# Mutating an antibody Fv against a MerR-type protein

The target is an HTH merR-type domain-containing protein from Lactobacillaceae.

Target sequence: MTLEQLAAHSGVAADKIVAYTNAGLLPCKDVNAHFSADDEYWLDMVNCFLENGSSVEDLKDLMPLCEQCAAQ

Starting Fv, numbered sequentially along each chain: VH: QVQLVQSGGGVVQPRRSLRLSCAASGFTFSDYDMHWVRQAPGKGLEWVAVIQYNGNLKYYADSVKGRFTVSRDNSKNTLYLQMNSLRAEDTSVYYCARLDRIKDRRTGTSHMSFTWGQGTLVTVSS VL: QPVLTQPPSASGSPGQRVTISCSGSSSSLSAALVNWYQQLPGTAPKLLIYSNNNRASGVPDRFSGSKSGTSASLAISGLQSEDEAVYYCAALYLTPVLLLVFGGGTKLTVL

The two are predicted to dock like this:
């Protein structure tokens, strides 16, 4: 799915999705690639933890690599 | 209506095997991580296992590693716990639990919660 | 696997405020979401607090949760005799899969 589709499905603003992707908090590392079901799963979790007082440093390096994003 | 209905418990001898089931209805089962949690009589809550929504990743408590296997069949909306080499200390009420990813419409914030099954007693005794 | 530490017991008199601590064994508790459960004698555990400081439905305002740094706390104000129970903290850790860890429980006695 595209960035716009992911924002619509998750209810998370596209700007936040871009920020999380660029910070390495999602499996997908390129906002111009297709996002997968794994990206939506991790988006919901990452957004929840950051909204409840976690920091980017707390969450960094936890995510698996996005193989679809890497293959494009 | 979200439901998690557990079955497969009972009395079993040490070193034997038992398989627990947790049947899901009222939601898209394949969207959710599933957990097993247990409580031995008179003891605290103990997390047992987790399986990712797609079945790709599984993690176990050290107390059950190598003996227990969590699995799921998304086509049957069912979560399983295969318990091998059972010991007396495995005697517990076993709960399946769905990890909920929820948006609170009142505050606009996201949170994590669990929906629990009714629990199933496993007794390991000679 | 992360460890959560709670005092094994706590006590207070009716009307007092009691706090129950929950400490993580690692620096990752700040990256966790903390839930609290109450277990009354002879009953199944009941959710009190979720996502650090949110009360579950039907839980009185005298129960409150907080998280700071590497520790979390459950506070019970206006202590009542029916609050005598075991209280568990639980942490949700964000890893390659979401992990759930429980503390050992704190037995609260109302004097």
């Amino acid at each position: 799915m595209t960035l716009e589709q992911l924002a619509a499905h998750s209810g998370v603003a596209a700007d936040k999705i871009v920020a999380y992707t660029n910070a390495g908090l999602l499996p997908c590392k390129d906002v111009n690639a297709h996002f997968s079901a794994d990206d939506e799963y991790w988006l919901d979790m990452v957004n929840c933890f950051l909204e409840n007082g976690s920091s980017v440093e707390d969450l960094k390096d936890l995510m698996p690599l996005c193989e679809q994003c890497a293959a494009q | 209506q979200v439901q998690l209905v557990q079955s497969g418990g009972g009395v079993v001898q040490p070193r034997r095997s038992l398989r627990l089931s947790c049947a899901a209805s009222g939601f898209t089962f394949s969207d959710y991580d599933m957990h097993w949690v247990r409580q031995a009589p008179g003891k605290g809550l103990e997390w047992v296992a987790v399986i990712q929504y797609n079945g790709n990743l599984k993690y176990y408590a050290d107390s059950v590693k190598g003996r227990f296997t969590v699995s799921r069949d998304n086509s049957k909306n069912t979560l399983y716990l295969q318990m091998n080499s059972l010991r007396a200390e495995d005697t517990s009420v076993y709960y399946c639990a769905r990890l909920d990813r929820i948006k609170d419409r009142r505050t606009g914030t996201s949170h994590m919660s669990f929906t629990w099954g009714q629990g199933t007693l496993v007794t390991v005794s000679s | 696997q992360p460890v959560l530490t709670q005092p094994p017991s706590a006590s207070g008199s009716p009307g007092q405020r009691v706090t129950i601590s929950c400490s993580g064994s690692s620096s990752s508790l700040s990256a966790a979401l903390v839930n609290w459960y109450q277990q009354l004698p002879g009953t199944a555990p009941k959710l009190l607090i979720y996502s650090n400081n949110n009360r579950a439905s039907g839980v009185p305002d005298r129960f409150s949760g907080s998280k700071s740094g590497t520790s979390a706390s459950l506070a019970i104000s206006g202590l009542q005799s029916e609050d005598e129970a075991v209280y568990y903290c639980a942490a949700l850790y964000l890893t390659p899969v979401l992990l759930l860890v429980f503390g050992g429980g704190t037995k609260l006695t109302v004097l």

All structures and binding effects here are a computational model's best estimates, and none has been measured.

## Around target Asn47 and Asn52

Is VL L33Y predicted to strengthen or weaken binding? Neither; predicted binding stays about the same, and the starting design remains the parent. VL Leu33 lies against target Phe49 and Asn52, and the larger tyrosine also reaches Cys48. Losses elsewhere, including a hydrogen bond from VH Ser110 to target Glu51, may offset that gain.

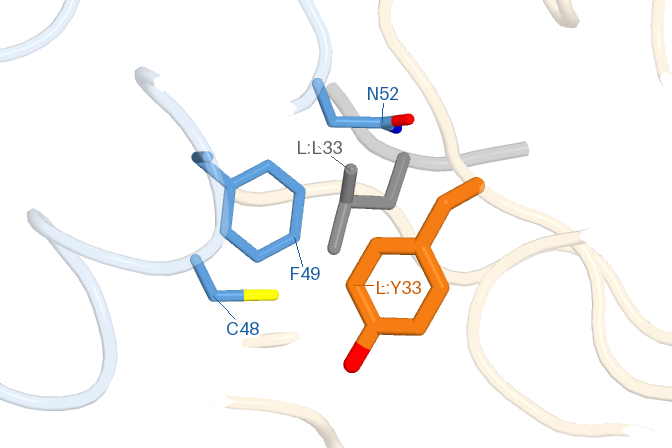
VL L33Y, with the old side chain in gray, the new one in orange, and target Cys48, Phe49 and Asn52 in blue. Throughout, dashed lines are the polar contacts of just the one model drawn; the description keeps to bonds found in a majority of the models.

Should VH K103Q be a priority when choosing binders to make? Not particularly; predicted binding hardly changes, so the parent stays. The lysine only grazes the target, whereas glutamine rests on target Gly11 and hydrogen-bonds to Asn47. That bond may do little more than replace one with water.

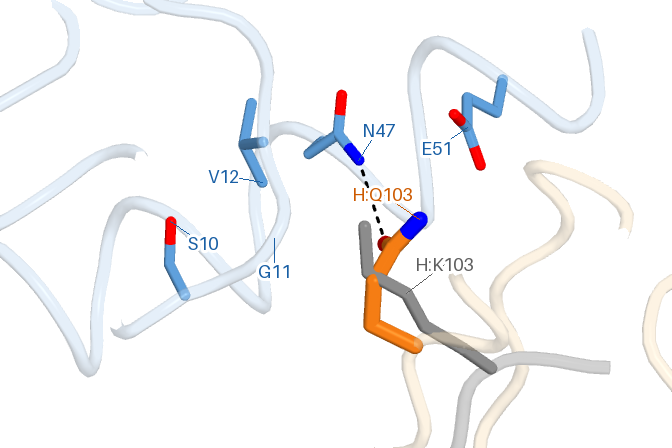
VH K103Q with target Ser10, Gly11, Val12 and Asn47.

## Around target Tyr41 and Trp42

Is VH N54P/VL P96S likely to strengthen binding? Yes, it is predicted to, and this variant becomes the parent. VH Asn54 only brushes target Asp38, but proline sits against Tyr41, which also gains packing and a hydrogen bond from VH Gln52. Enclosing that ring may outweigh losing the VH Tyr53 hydrogen bond to target Asp38 and the VH Arg101 salt bridge to target Asp44. VL position 96 makes little contact either way, though this trial alone cannot divide the credit.

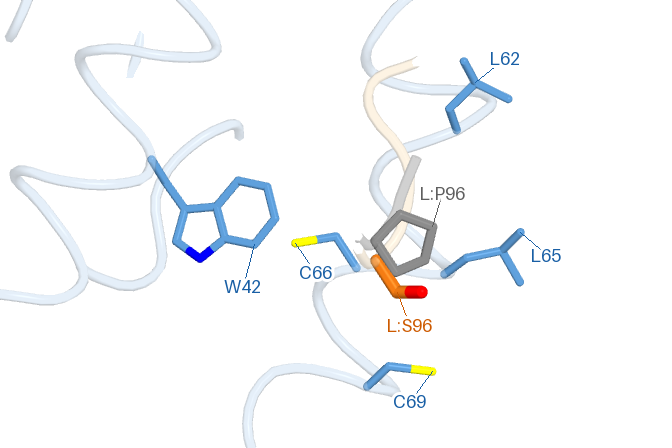
VL P96S with target Trp42, Leu62 and Leu65.

What does VH D33E/VL L94N do to complex formation? It is predicted to disfavor it strongly, and the parent is kept. In the parent, VH Asp33 hydrogen-bonds to target Tyr41, while VL Leu94 nestles among target Trp42, Met45, Val46, Phe49, Leu59 and Met63. The variant cannot be placed reliably, so its contacts are unknown. Polar asparagine probably suits that hydrophobic patch poorly, and the longer glutamate could also disturb the bond to Tyr41.

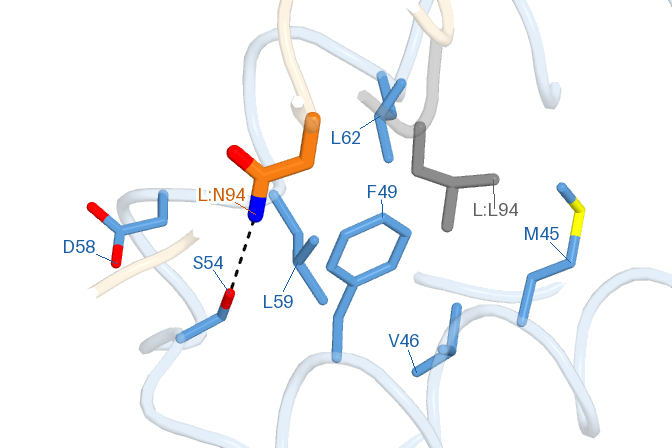
VL L94N with target Met45, Val46, Phe49 and Leu59.

Is VL T95A expected to strengthen or weaken binding? Neither; the prediction is about level, and the parent stays. Threonine and alanine both skim target Trp42, Leu62 and Met63, with alanine also near Pro64. The threonine hydroxyl therefore seems to contribute little.

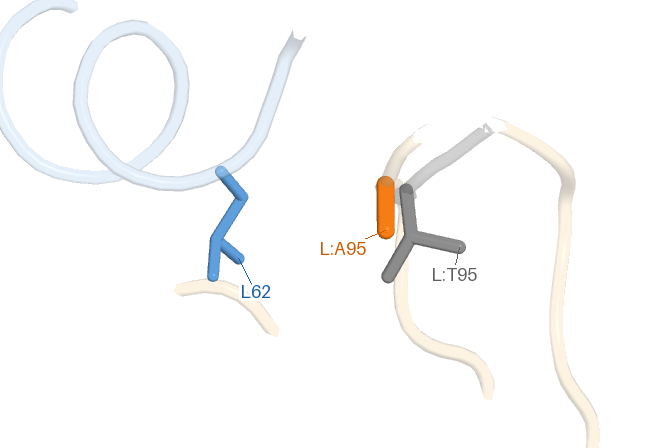
VL T95A with target Leu62.

## The target helix from Asp44 to Asn52

Does VH M112K deserve priority? Yes; predicted binding rises, and the mutation joins the parent. Methionine lies against target Met45 and Cys48. Lysine gives up Met45, keeps Cys48 and forms a salt bridge with Asp44. It plausibly suits this spot because its hydrocarbon stem can pack while its charged tip pairs with an acid that VH Arg101 no longer engages.

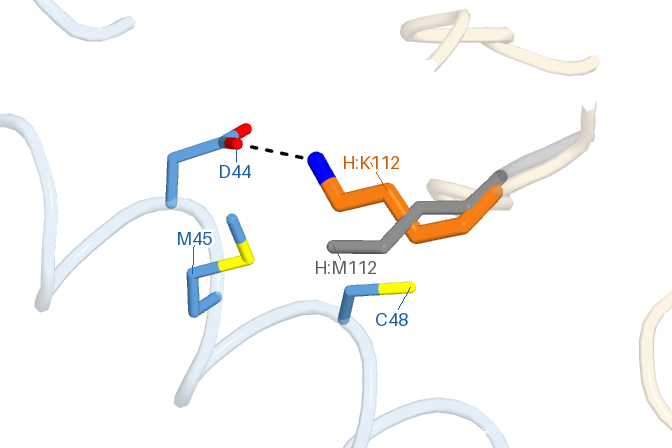
VH M112K with target Asp44, Met45 and Cys48.

Is VL S51F likely to strengthen binding? No, it is predicted to weaken it, so serine stays. VL Ser51 scarcely reaches target Asn52, while phenylalanine presses on both Asn52 and Cys48. However, the neighboring VL Asn52 loses its hydrogen bond to the backbone of target Asn52. The bulky ring may displace a polar contact worth more than the added packing.

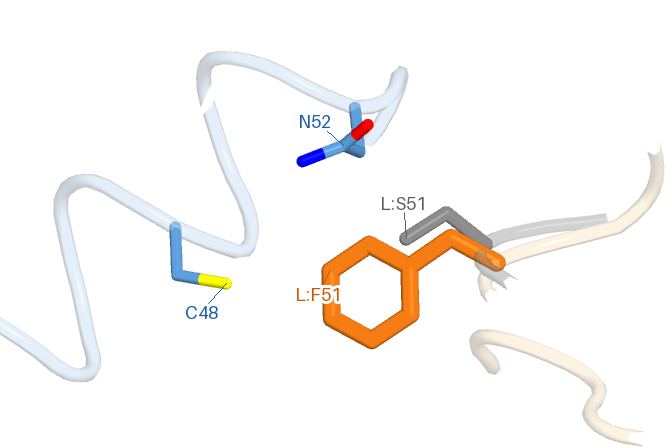
VL S51F with target Cys48 and Asn52.

## The target from Asp58 to Pro64

How does VL A31T affect complex formation? It is predicted to leave it essentially unaffected, and the parent is retained. Alanine contacts target Asp58, and threonine adds Leu62. The hydrogen bond from VL Asn52 to the target backbone disappears, perhaps canceling the gain.

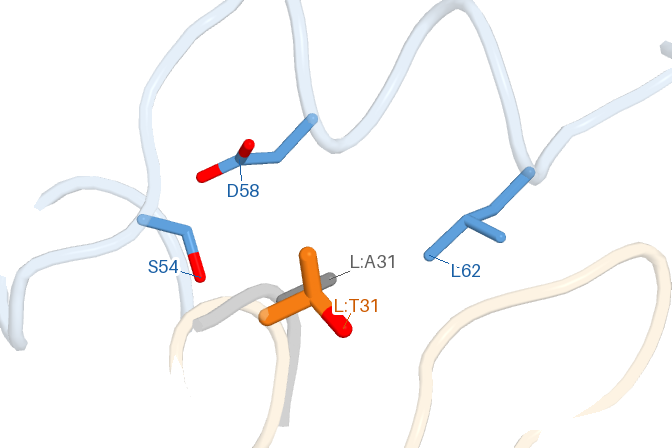
VL A31T with target Ser54, Asp58 and Leu62.

Is VL S96Q predicted to tighten or loosen binding? Neither; it comes out about even, so serine stays. Both residues rest against target Pro64 in this background, and the longer glutamine finds no new partner for its amide.

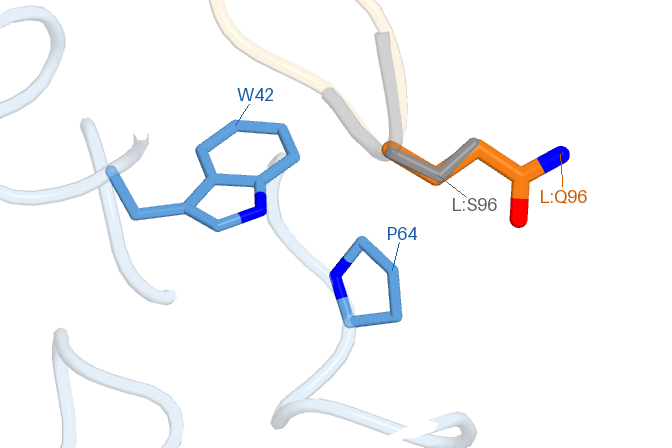
VL S96Q with target Trp42 and Pro64.

Should VH R101I/VL A31L be prioritized? No; predicted binding falls, and neither mutation is kept. At VH position 101, arginine and isoleucine both make only marginal contact with target Asp44. VL Leu31 keeps target Asp58 and adds Leu62, as threonine does, so the contacts do not explain the decline. Removing a positive charge near Asp44 or crowding Asp58 with a nonpolar group could be responsible.

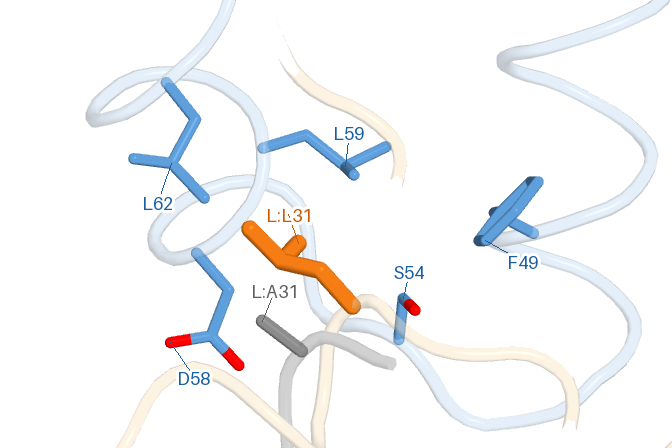
VL A31L with target Asp58, Leu59 and Leu62.

## CDR-H2 and target Ala37 to Tyr41

Is the reversion VH P54N likely to strengthen binding? No, the model expects weaker binding, and proline stays. Asparagine gives up the packing on target Tyr41, and VH Gln52 loses its hydrogen bond to that residue. The VH Tyr53 bond to target Asp38 and the VH Arg101 bridge to target Asp44 return, but apparently do not compensate. This single mutation isolates a predicted benefit of VH Pro54.

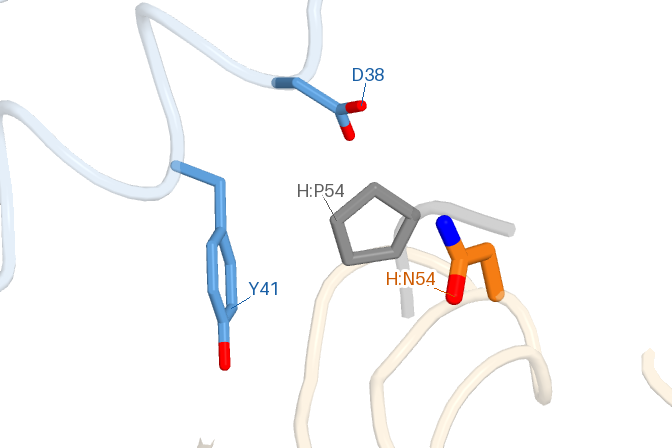
VH P54N with target Asp38 and Tyr41.

What is the effect of VH P54W/R101Q on complex formation? The complex is predicted to be disfavored, so the parent stands. Tryptophan lies against target Ala37 instead of Tyr41, while glutamine turns the arginine's faint contact with target Asp44 into a hydrogen bond. Leaving Tyr41 is a plausible cost, consistent with the reversion, but the lost charge may matter too.

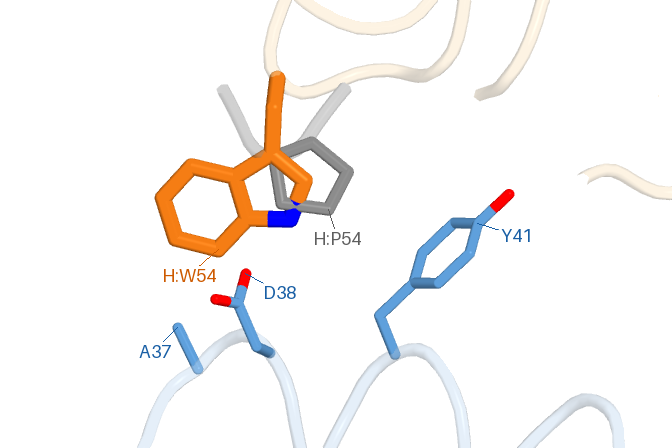
VH P54W with target Ala37, Asp38 and Tyr41.

## The loops surrounding target Cys48 and Phe49

Is VH T109W/K112R predicted to strengthen or weaken binding? It is predicted to weaken it, and both mutations are dropped. VH Thr109 rests on target Glu51, whereas tryptophan finds no stable contact. Arginine keeps the lysine's contact with target Cys48 but loses the Asp44 salt bridge, suggesting that geometry matters as well as charge. Either mutation could account for the decline.

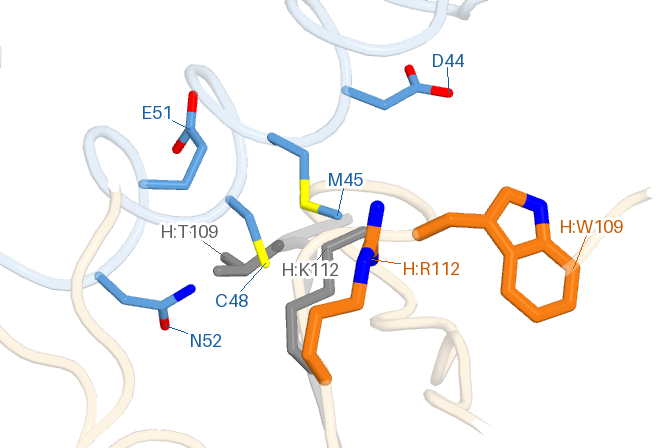
VH T109W/K112R with target Asp44, Cys48 and Glu51.

Is VL S51Q worth prioritizing? No; computed binding falls, and serine stays. Glutamine packs against target Asn52, which serine hardly reaches. Meanwhile VH Ser110 loses its packing on target Cys48 and its backbone hydrogen bonds to Glu51 and Asn52. New bonds from VH Lys103 and Ser110 to target Asp44 seem insufficient to replace them. As with phenylalanine, extra bulk appears to disrupt nearby hydrogen bonds.

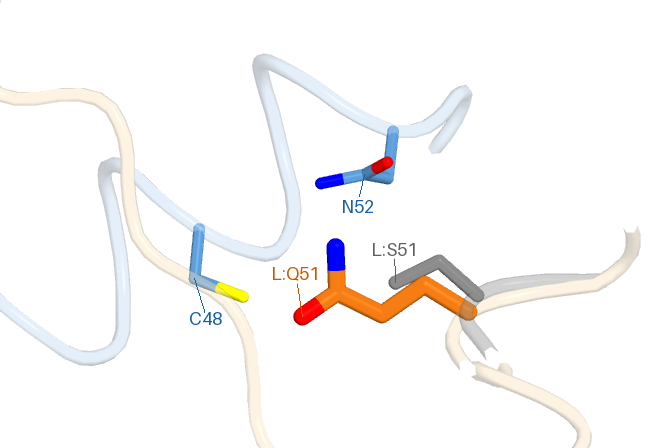
VL S51Q with target Cys48 and Asn52.

Is VH S110T likely to strengthen binding? No, it is predicted to be neutral, and the parent is unchanged. Threonine preserves the backbone hydrogen bonds to target Glu51 and Asn52. It exchanges packing on Cys48 for a further bond to Glu51, apparently an even trade.

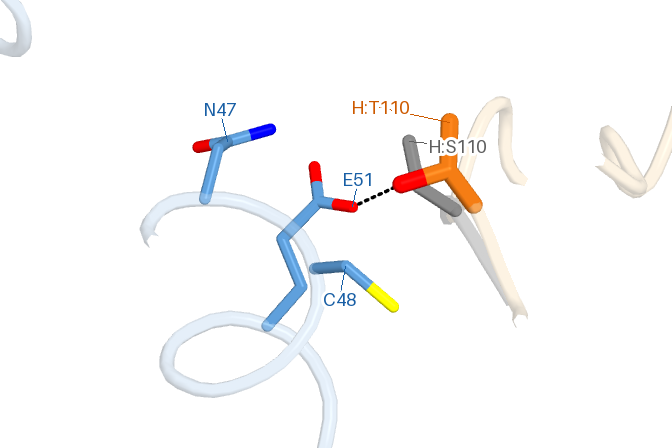
VH S110T with target Asn47, Cys48 and Glu51.

How does VH S110P/VL L94N affect complex formation? It is predicted to disfavor it, and neither mutation is kept. Proline lies against target Cys48 and Glu51 and retains the backbone bond to Asn52, but loses the one to Glu51, perhaps because it has no backbone NH. VL Asn94 holds only target Phe49 from the leucine's broad hydrophobic patch. Both losses are plausible causes, and the trial does not separate them.

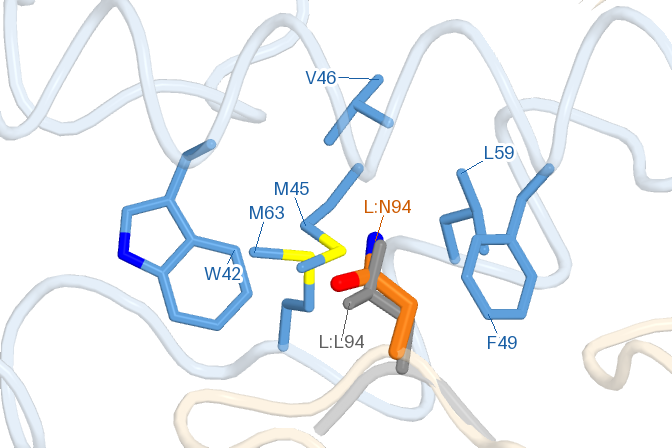
VL L94N with target Trp42, Met45, Val46, Phe49, Leu59 and Met63.

## The whole interface

The best design carries VH N54P/M112K and VL P96S. It is predicted to bind far better than the start, with moderate confidence in the modelled interface.

Its sequence is: VH: QVQLVQSGGGVVQPRRSLRLSCAASGFTFSDYDMHWVRQAPGKGLEWVAVIQYPGNLKYYADSVKGRFTVSRDNSKNTLYLQMNSLRAEDTSVYYCARLDRIKDRRTGTSHKSFTWGQGTLVTVSS VL: QPVLTQPPSASGSPGQRVTISCSGSSSSLSAALVNWYQQLPGTAPKLLIYSNNNRASGVPDRFSGSKSGTSASLAISGLQSEDEAVYYCAALYLTSVLLLVFGGGTKLTVL

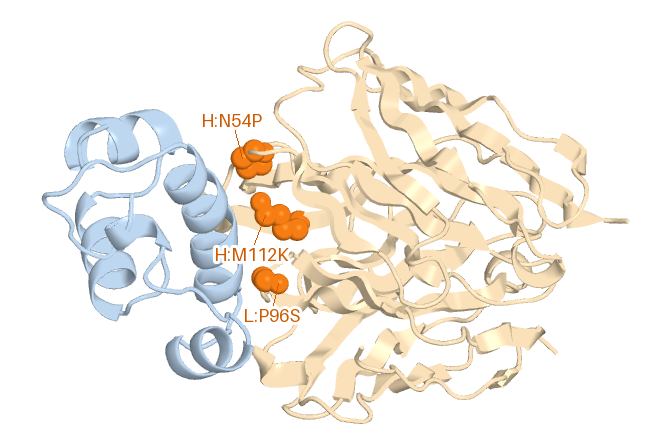
The final complex, with the target in pale blue, the binder in pale orange, and the side chains from VH N54P/M112K and VL P96S as orange spheres.

The predictions favor a binder that surrounds target Tyr41, using hydrogen bonds from VH Asp33 and Gln52 and packing from VH Tyr53 and a compact Pro54. They also favor lysine at VH position 112, where it reaches both target Asp44 and Cys48. The proline and lysine have the clearest support, since each is tested alone.

The hydrophobic patch around target Met45 and Phe49 appears to want nonpolar partners such as VL Leu94 and Leu98, although the former is only mutated in pairs and the latter is untested. Near target Glu51 and Asn52, the predictions favor preserving backbone hydrogen bonds, with serine or threonine at VH position 110 and a small serine at VL position 51.

They argue against bulk at VL position 51 and, less directly, against a polar residue at VL position 94 or the removal of VH Arg101. Extra contacts alone bring no reliable predicted gain, particularly when they come at the expense of existing hydrogen bonds.